Antibody Fv design against a DUF1292 domain-containing protein

The target is a DUF1292 domain-containing protein from Bacillota: MDDKFKVVDENNLEHDAEVITAFTYKNKDYLVYSVDSDEENSNILVSRLVKDGEGYDIIEDIEDNDERQEVQNAVKEILSSIE

The starting Fv, numbered sequentially along its heavy (H:) and light (L:) chains, is: VH: QVQLQETGGGLVQPGASMKLSCKASGFLLRYYNIYWVRQRPGQGLEWVAWILIGRDKLDYNDKVKGRATITRDTSSNTAYLQMSSLTSEDTAVYYCARLDPVESYWGQGTTVTVSS VL: DIVLTQTPLTLPVSPGQRATISCRASQSNGDSDFNYLQWYQQKPGQPPKLLVYWVSNLQSGVPARFSGSGSGTDFTLTIHPVEPEDFATYFCQQSSSRTQTFGGGTKLEIK

Structure prediction before any mutation:
Amino acid sequence: MDDKFKVVDENNLEHDAEVITAFTYKNKDYLVYSVDSDEENSNILVSRLVKDGEGYDIIEDIEDNDERQEVQNAVKEILSSIE
Amino acid sequence: QVQLQETGGGLVQPGASMKLSCKASGFLLRYYNIYWVRQRPGQGLEWVAWILIGRDKLDYNDKVKGRATITRDTSSNTAYLQMSSLTSEDTAVYYCARLDPVESYWGQGTTVTVSS
Amino acid sequence: DIVLTQTPLTLPVSPGQRATISCRASQSNGDSDFNYLQWYQQKPGQPPKLLVYWVSNLQSGVPARFSGSGSGTDFTLTIHPVEPEDFATYFCQQSSSRTQTFGGGTKLEIK
Repeated sequence: MDDKFKVVDENNLEHDAEVITAFTYKNKDYLVYSVDSDEENSNILVSRLVKDGEGYDIIEDIEDNDERQEVQNAVKEILSSIE
Repeated sequence: QVQLQETGGGLVQPGASMKLSCKASGFLLRYYNIYWVRQRPGQGLEWVAWILIGRDKLDYNDKVKGRATITRDTSSNTAYLQMSSLTSEDTAVYYCARLDPVESYWGQGTTVTVSS
Repeated sequence: DIVLTQTPLTLPVSPGQRATISCRASQSNGDSDFNYLQWYQQKPGQPPKLLVYWVSNLQSGVPARFSGSGSGTDFTLTIHPVEPEDFATYFCQQSSSRTQTFGGGTKLEIK
């Protein structure tokens, strides 16, 4: 996956995204990225990082609430460690 | 499977320079925070440098700042640590590590010996 | 930077007994619900191995005789009962500040 990529919201609108980092948690891979960021504002998101049928990296939503909470705690640690 | 392998250690003269390599396999190094951590004989672990390659963020321990450079080569999936002006206090096993929030992956280490 | 101070530096114990290792942080590691403090085991000639993450969570494959606890600035690793394979050096590590740092280590020795 390129460091800069596009994501599509529920209204089919494209947003600019930028990779911050990836990490492994309980045998699953996750991507931390910013969406529509500028110098003063940043929306930080986390998604599952998986391979599609052709072997390219893609992201998937985290649908389980317990998984999302645990993963968000890991993201908090990462952001603290890199500022 | 995630693996890290350090190379480039050996015996060096005081005042010389070194360049250590950390080859990663099983993951793309560009997305992860990579640490160089050293361990002096009979002593504990001391971070040396880290690099978050996708964000061009990095830092160095004050003990090596000004004489150390951490870099990477994405085509070979390899990170590097260069240090100059080596002294006997730089004698250590040097590890590269990927320190994820709840996982850690370490190489086997490469030994640098600075002898007069 | 957060300084981690471990006590004792050397801990002689016999197999079957309880070992208690302390780590004190110069600052609190995070909010009260999550402290980003880890414990590692290192045997001679080997890299460190993660045992405990976020104070009290055992890494996969780590025996239940290991336990972590603590809050604020004071943290403890307990091994009970100590087994022969547990004689090693133990480090605490924190990941709540900009740069991850390690404690000075505690060597668990056979008594």

All structures and outcomes here are computed predictions, plausible but untested by experiment.

The first round puts serine in place of H:Val102, in CDR-H3, and the variant's predicted affinity increases. Valine rests against the target's Tyr25. Serine keeps that contact and adds a hydrogen bond to the Lys26 backbone, while H:Tyr31 gains one to target Asp3. A small hydroxyl seems to suit this loop's available backbone, and the variant becomes the template.

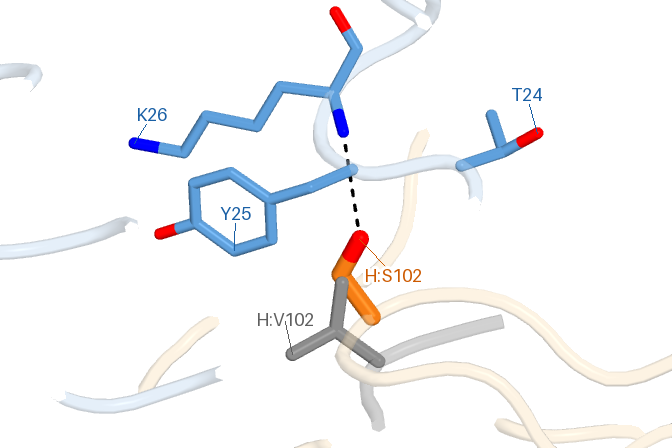
Serine (orange) in place of H:Val102 (gray), with target Thr24, Tyr25 and Lys26 in blue. In every panel, a dashed line is a polar contact in that particular model; the text goes by what most predictions agree on, which may be fewer bonds.

With phenylalanine in place of H:Tyr31 in CDR-H1 and serine in place of framework residue L:Tyr53, the binder is expected to show a large loss in affinity. Phenylalanine preserves the main-chain bonds to target Thr21 and Ala22, but lacks the hydroxyl that bonded to Met1 and Asp3. Serine gives up the packing against target Tyr25. This round cannot apportion the loss, and the template stays.

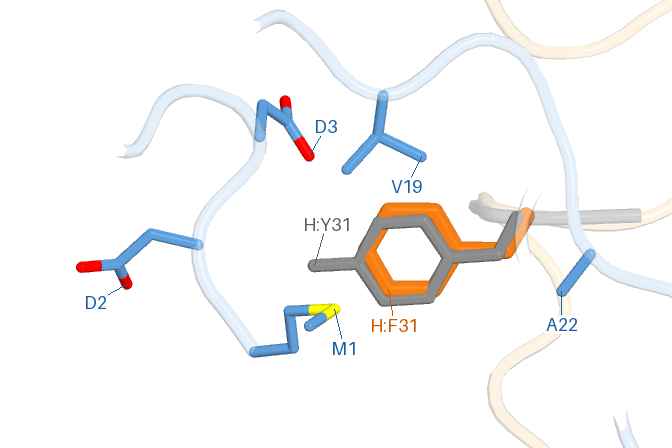
Phenylalanine in place of H:Tyr31, with target Met1, Asp3 and Val19.

Valine in place of H:Arg55 in CDR-H2, with glutamate in place of L:Tyr53, yields a binder predicted to grip far less firmly than the template. The original residues lie against target Ile20 and Tyr25, respectively. The variant cannot be placed reliably on the target, so there are no new contacts to interpret.

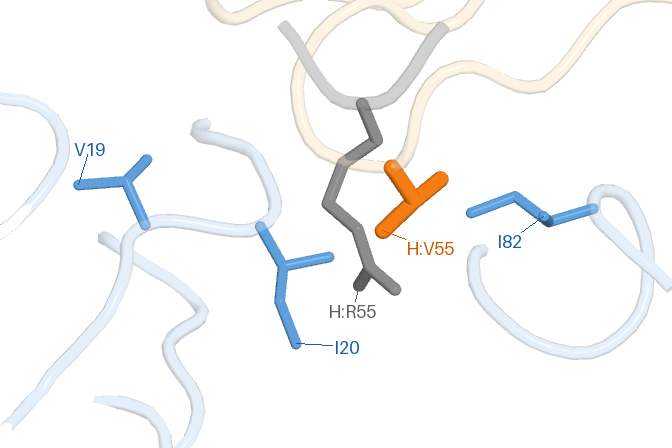
Valine in place of H:Arg55, with target Val19, Ile20 and Ile82.

For glutamine in place of L:Tyr36, in CDR-L1, modelled affinity decreases. Tyrosine lies across Asn73 and Glu77 on the target's helix and bonds to the Asn73 backbone. Glutamine bonds to the Glu77 backbone instead, and H:Pro101 and L:Trp54 also lose some helix contact. The new bond apparently cannot make up for the ring.

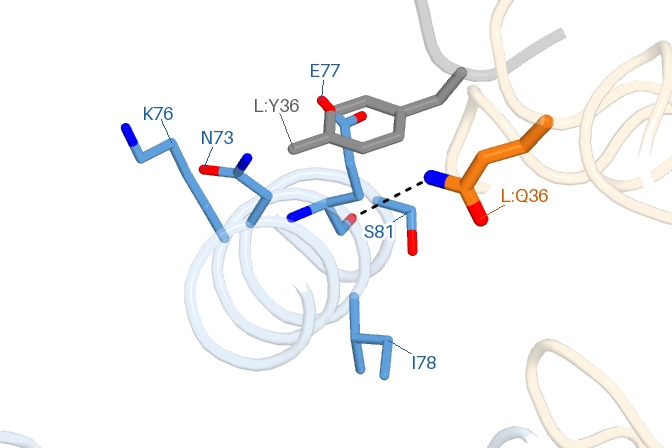
Glutamine in place of L:Tyr36, with target Asn73, Lys76 and Glu77.

After serine goes in place of H:Pro101 in CDR-H3 and tryptophan in place of L:Tyr36, the binder shows a large predicted loss. Proline's nonpolar contact with target Phe23, Ala74 and Ile78 gives way to a hydrogen bond with Glu77. Tryptophan leans on Lys76 and Glu77 but abandons Asn73. Uncovering the hydrophobic patch could be costly, though either change may contribute.

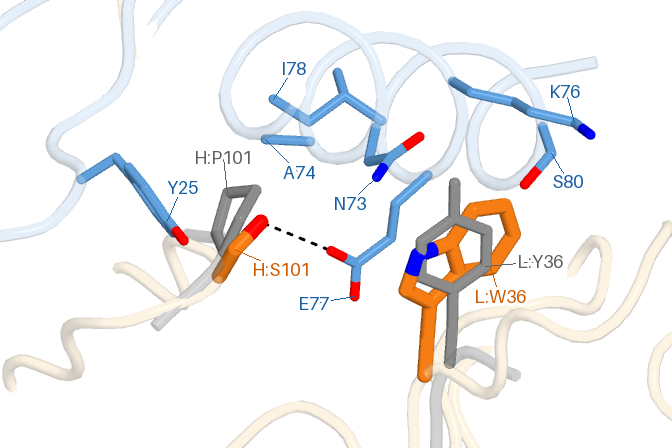
Serine in place of H:Pro101 and tryptophan in place of L:Tyr36, with target Asn73, Ala74, Glu77 and Ile78.

Phenylalanine in place of H:Tyr31, now alone, gives a binder expected to hold about as firmly as the template, which is retained. Packing on target Val19 and the main-chain bonds survive, so the hydroxyl looks dispensable. That points to the L:Tyr53 change as the likely problem in round two.

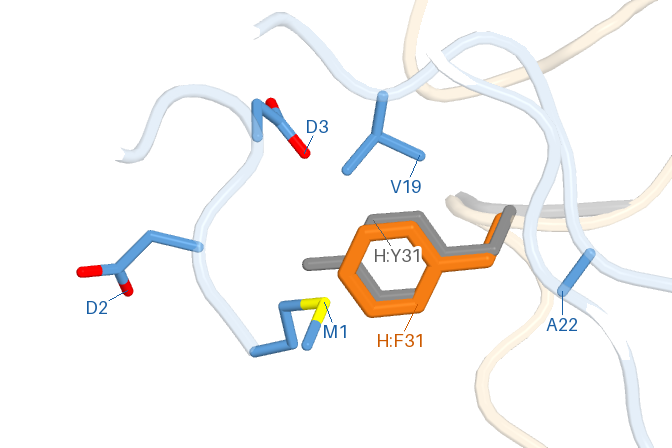
Phenylalanine in place of H:Tyr31, with target Asp3, Val19 and Ala22.

With glutamine in place of H:Ser102, computed affinity falls sharply. Glutamine still touches target Tyr25 and bonds to the Lys26 backbone, and even adds packing on Lys26, so the contacts do not explain the drop. Since serine also outperforms valine, the site may prefer a small residue.

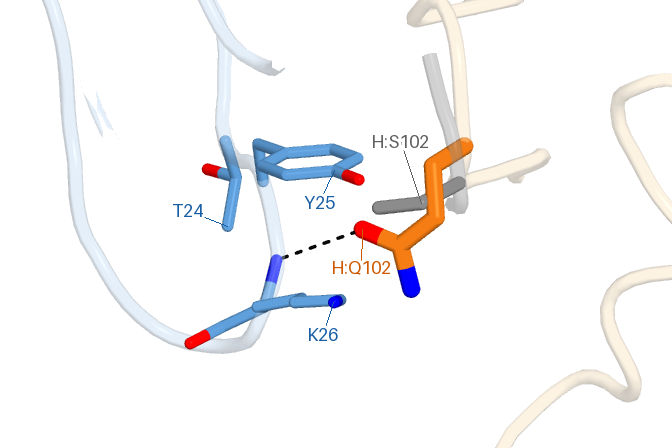
Glutamine in place of H:Ser102, with target Thr24, Tyr25 and Lys26.

Methionine in place of L:Arg98, in CDR-L3, leaves the binder at predicted parity with the template and is not adopted. Arginine makes a salt bridge with target Glu83 and a main-chain bond with Ser80, whereas methionine only grazes Ser80. That salt bridge, at the target's very end, seems to be worth little.

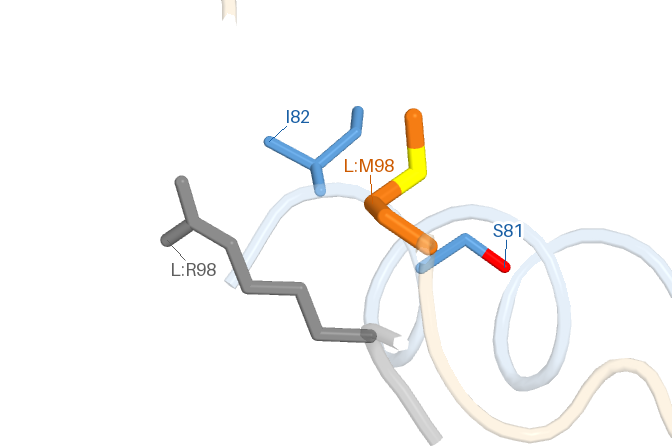
Methionine in place of L:Arg98, with target Ser81 and Ile82 and the old binder superposed on the new pose.

Glutamine in place of H:Arg98, in CDR-H3, yields a binder modelled to grip less firmly. Arginine hydrogen-bonds to target Thr24, which the shorter glutamine hardly reaches. New bonds from H:Tyr32 to target Asp29 and from H:Glu103 to the Asn27 backbone apparently do not compensate.

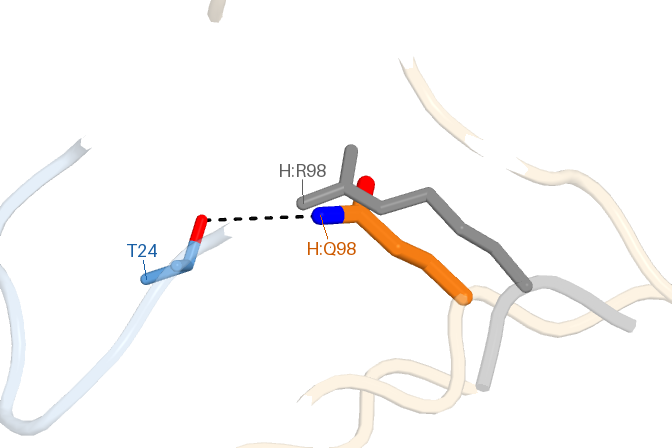
Glutamine in place of H:Arg98, with target Thr24.

For arginine in place of L:Trp54, in CDR-L2, predicted affinity decreases. The indole spans target Tyr25, Asn73 and Ala74 and donates a hydrogen bond to Glu77. Arginine packs against and bonds to Tyr25 alone, so the likely cost is the lost hold on the helix.

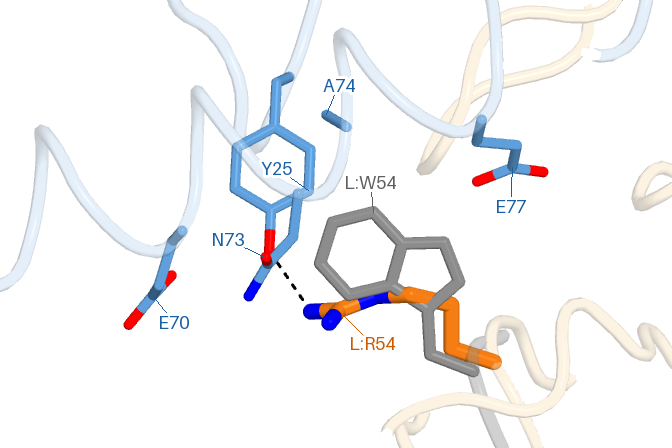
Arginine in place of L:Trp54, with target Tyr25, Asn73, Ala74 and Glu77.

With phenylalanine in place of L:Tyr36 and lysine in place of L:Arg98, the binder is expected to roughly match the template in affinity. Phenylalanine loses the bond to target Asn73 but covers Asn73, Lys76 and Glu77. Lysine keeps the main-chain bond to Ser80 and touches Glu83 without a salt bridge. The template stays.

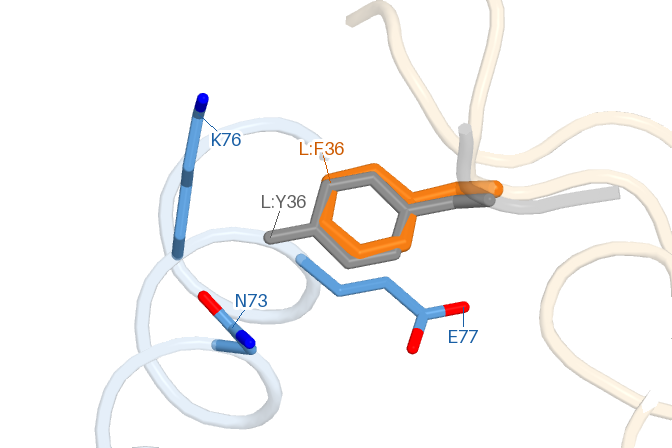
Phenylalanine in place of L:Tyr36, with target Asn73, Lys76 and Glu77.

Phenylalanine in place of L:Tyr36 by itself gives a binder predicted to grip about as firmly, and is not kept. Again the ring lies along the target's helix without the Asn73 hydrogen bond. Set beside the glutamine result, this suggests that the aromatic surface matters more than the hydroxyl.

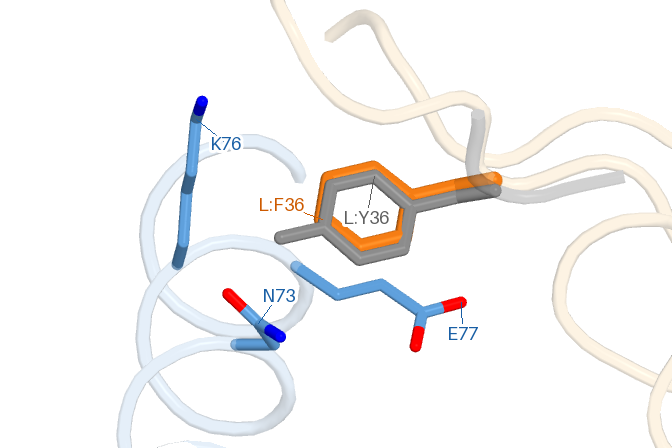
Phenylalanine in place of L:Tyr36, beside target Asn73, Lys76 and Glu77.

With phenylalanine in place of L:Ser96, in CDR-L3, modelled affinity increases greatly. Serine only brushes target Ser80, while the ring packs against both Ser80 and Lys76, probably using the lysine's long aliphatic stem. Hydrogen bonds also appear from H:Asn33 to target Thr21 and from H:Tyr35 to Ser81. This variant becomes the template.

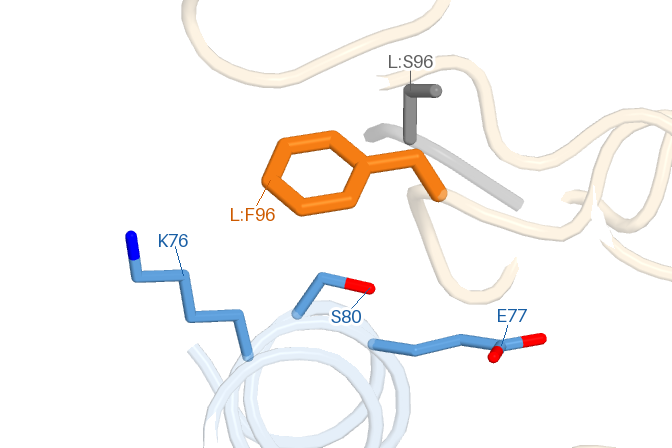
Phenylalanine in place of L:Ser96, with target Lys76, Glu77 and Ser80.

Valine in place of H:Pro101 brings a large predicted loss relative to the new template. Proline nestles among target Phe23, Ala74, Glu77 and Ile78; valine reaches only Tyr25 and Ala74, and the salt bridge from H:Arg55 to target Glu18 disappears. Hydrophobicity alone seems insufficient without proline's shape or its restraint on the loop.

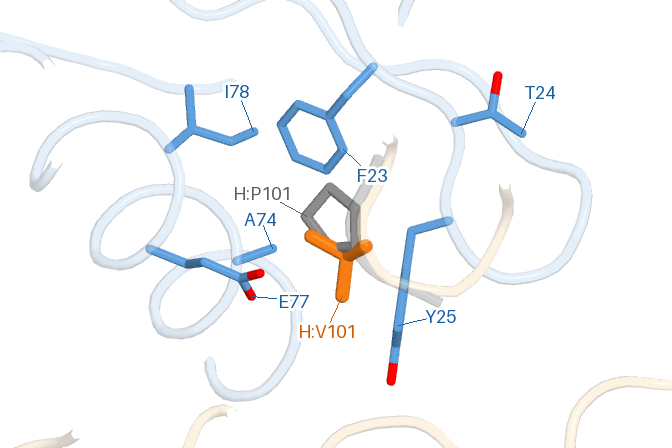
Valine in place of H:Pro101, with target Phe23, Tyr25, Ala74 and Ile78.

Lysine in place of L:Arg98 and arginine in place of L:Gln100, both in CDR-L3, yield a binder computed to hold about as firmly. Lysine trades bonds to the target's terminal backbone for contact with Ser81 and Glu83. Where glutamine scarcely met Ser81, arginine bonds to Ser80 and the Glu77 backbone. However, L:Asp31 loses its salt bridge to Lys76, and L:Phe96 and L:Ser97 let go of Ser80. Gains and losses may cancel, and the template stays.

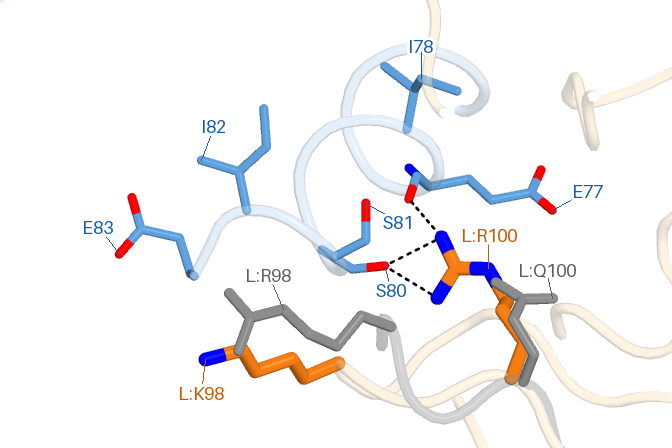
Lysine in place of L:Arg98 and arginine in place of L:Gln100, with target Glu77, Ser80, Ser81 and Glu83.

For valine in place of H:Gly54 in CDR-H2, together with lysine in place of L:Arg98, predicted affinity increases. Glycine has no lasting contact, whereas valine packs against target Asp3 and Val19. Lysine exchanges arginine's bonds to the backbone of Ser81 through Glu83 for a main-chain bond to Ser80, and H:Lys57 gains a bond to the Ile82 backbone. The added packing is a plausible cause, but neither change is tested alone, so the gain belongs to the pair. Both enter the template.

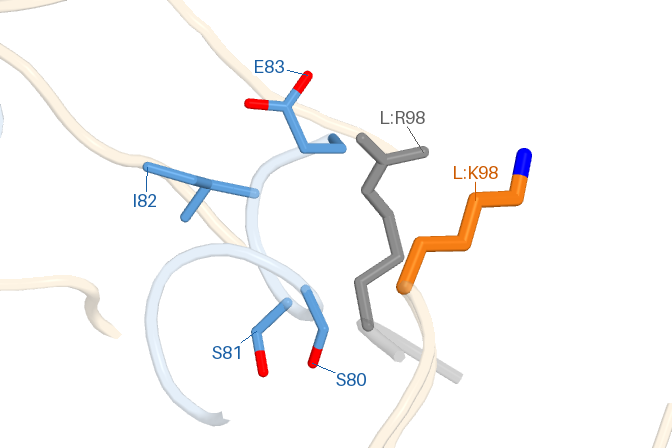
Lysine in place of L:Arg98, with target Ser80, Ser81, Ile82 and Glu83.

After leucine goes in place of H:Pro101 and asparagine in place of L:Asp31 in CDR-L1, the binder is expected to lose much affinity. Leucine retains target Phe23, Ala74 and Ile78 but not Glu77, and neutral asparagine forfeits the salt bridge to Lys76. L:Phe34, L:Tyr36 and L:Trp54 all lose interactions with Asn73. Extra bulk, lost charge or both could be responsible, and neither change is kept.

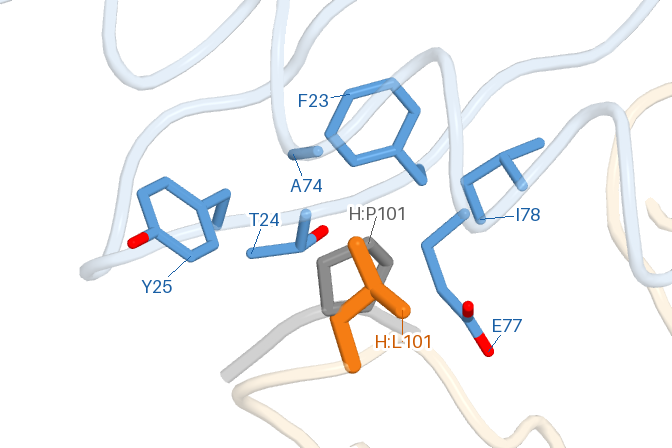
Leucine in place of H:Pro101, with target Phe23, Ala74, Glu77 and Ile78.

The best design carries H:Val54, H:Ser102, L:Phe96 and L:Lys98. Its interface is modelled with confidence, and it is predicted to bind far better than the starting Fv.

Its sequence is: VH: QVQLQETGGGLVQPGASMKLSCKASGFLLRYYNIYWVRQRPGQGLEWVAWILIVRDKLDYNDKVKGRATITRDTSSNTAYLQMSSLTSEDTAVYYCARLDPSESYWGQGTTVTVSS VL: DIVLTQTPLTLPVSPGQRATISCRASQSNGDSDFNYLQWYQQKPGQPPKLLVYWVSNLQSGVPARFSGSGSGTDFTLTIHPVEPEDFATYFCQQSFSKTQTFGGGTKLEIK

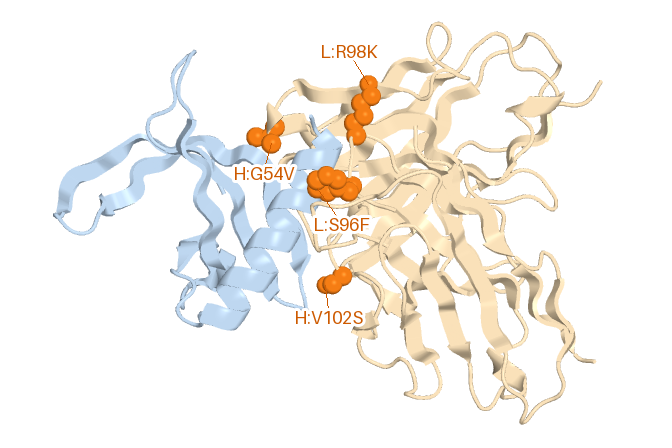
The whole final complex, with the target pale blue, the binder pale orange and side chains that differ from the start as orange spheres.

The predictions favor a binder that holds the target's strand and helix together. They prefer proline at H:101, against Phe23, Ala74 and Ile78, with a small hydrogen-bonding residue at H:102 for the Lys26 backbone and arginine at H:98 to reach Thr24. Along the helix they favor aromatics: tryptophan at L:54, phenylalanine at L:96, and tyrosine or phenylalanine at L:36. Either ring also serves at H:31, beside target Val19, and valine at H:54 is favored in company with lysine at L:98, an otherwise tolerant position.

They argue against replacing H:Pro101, putting glutamine at H:98 or H:102, or trading the rings at L:36 and L:54 for flexible polar side chains. Keeping L:Tyr53 near target Tyr25 and L:Asp31 opposite Lys76 also looks prudent, although that evidence comes only from paired changes.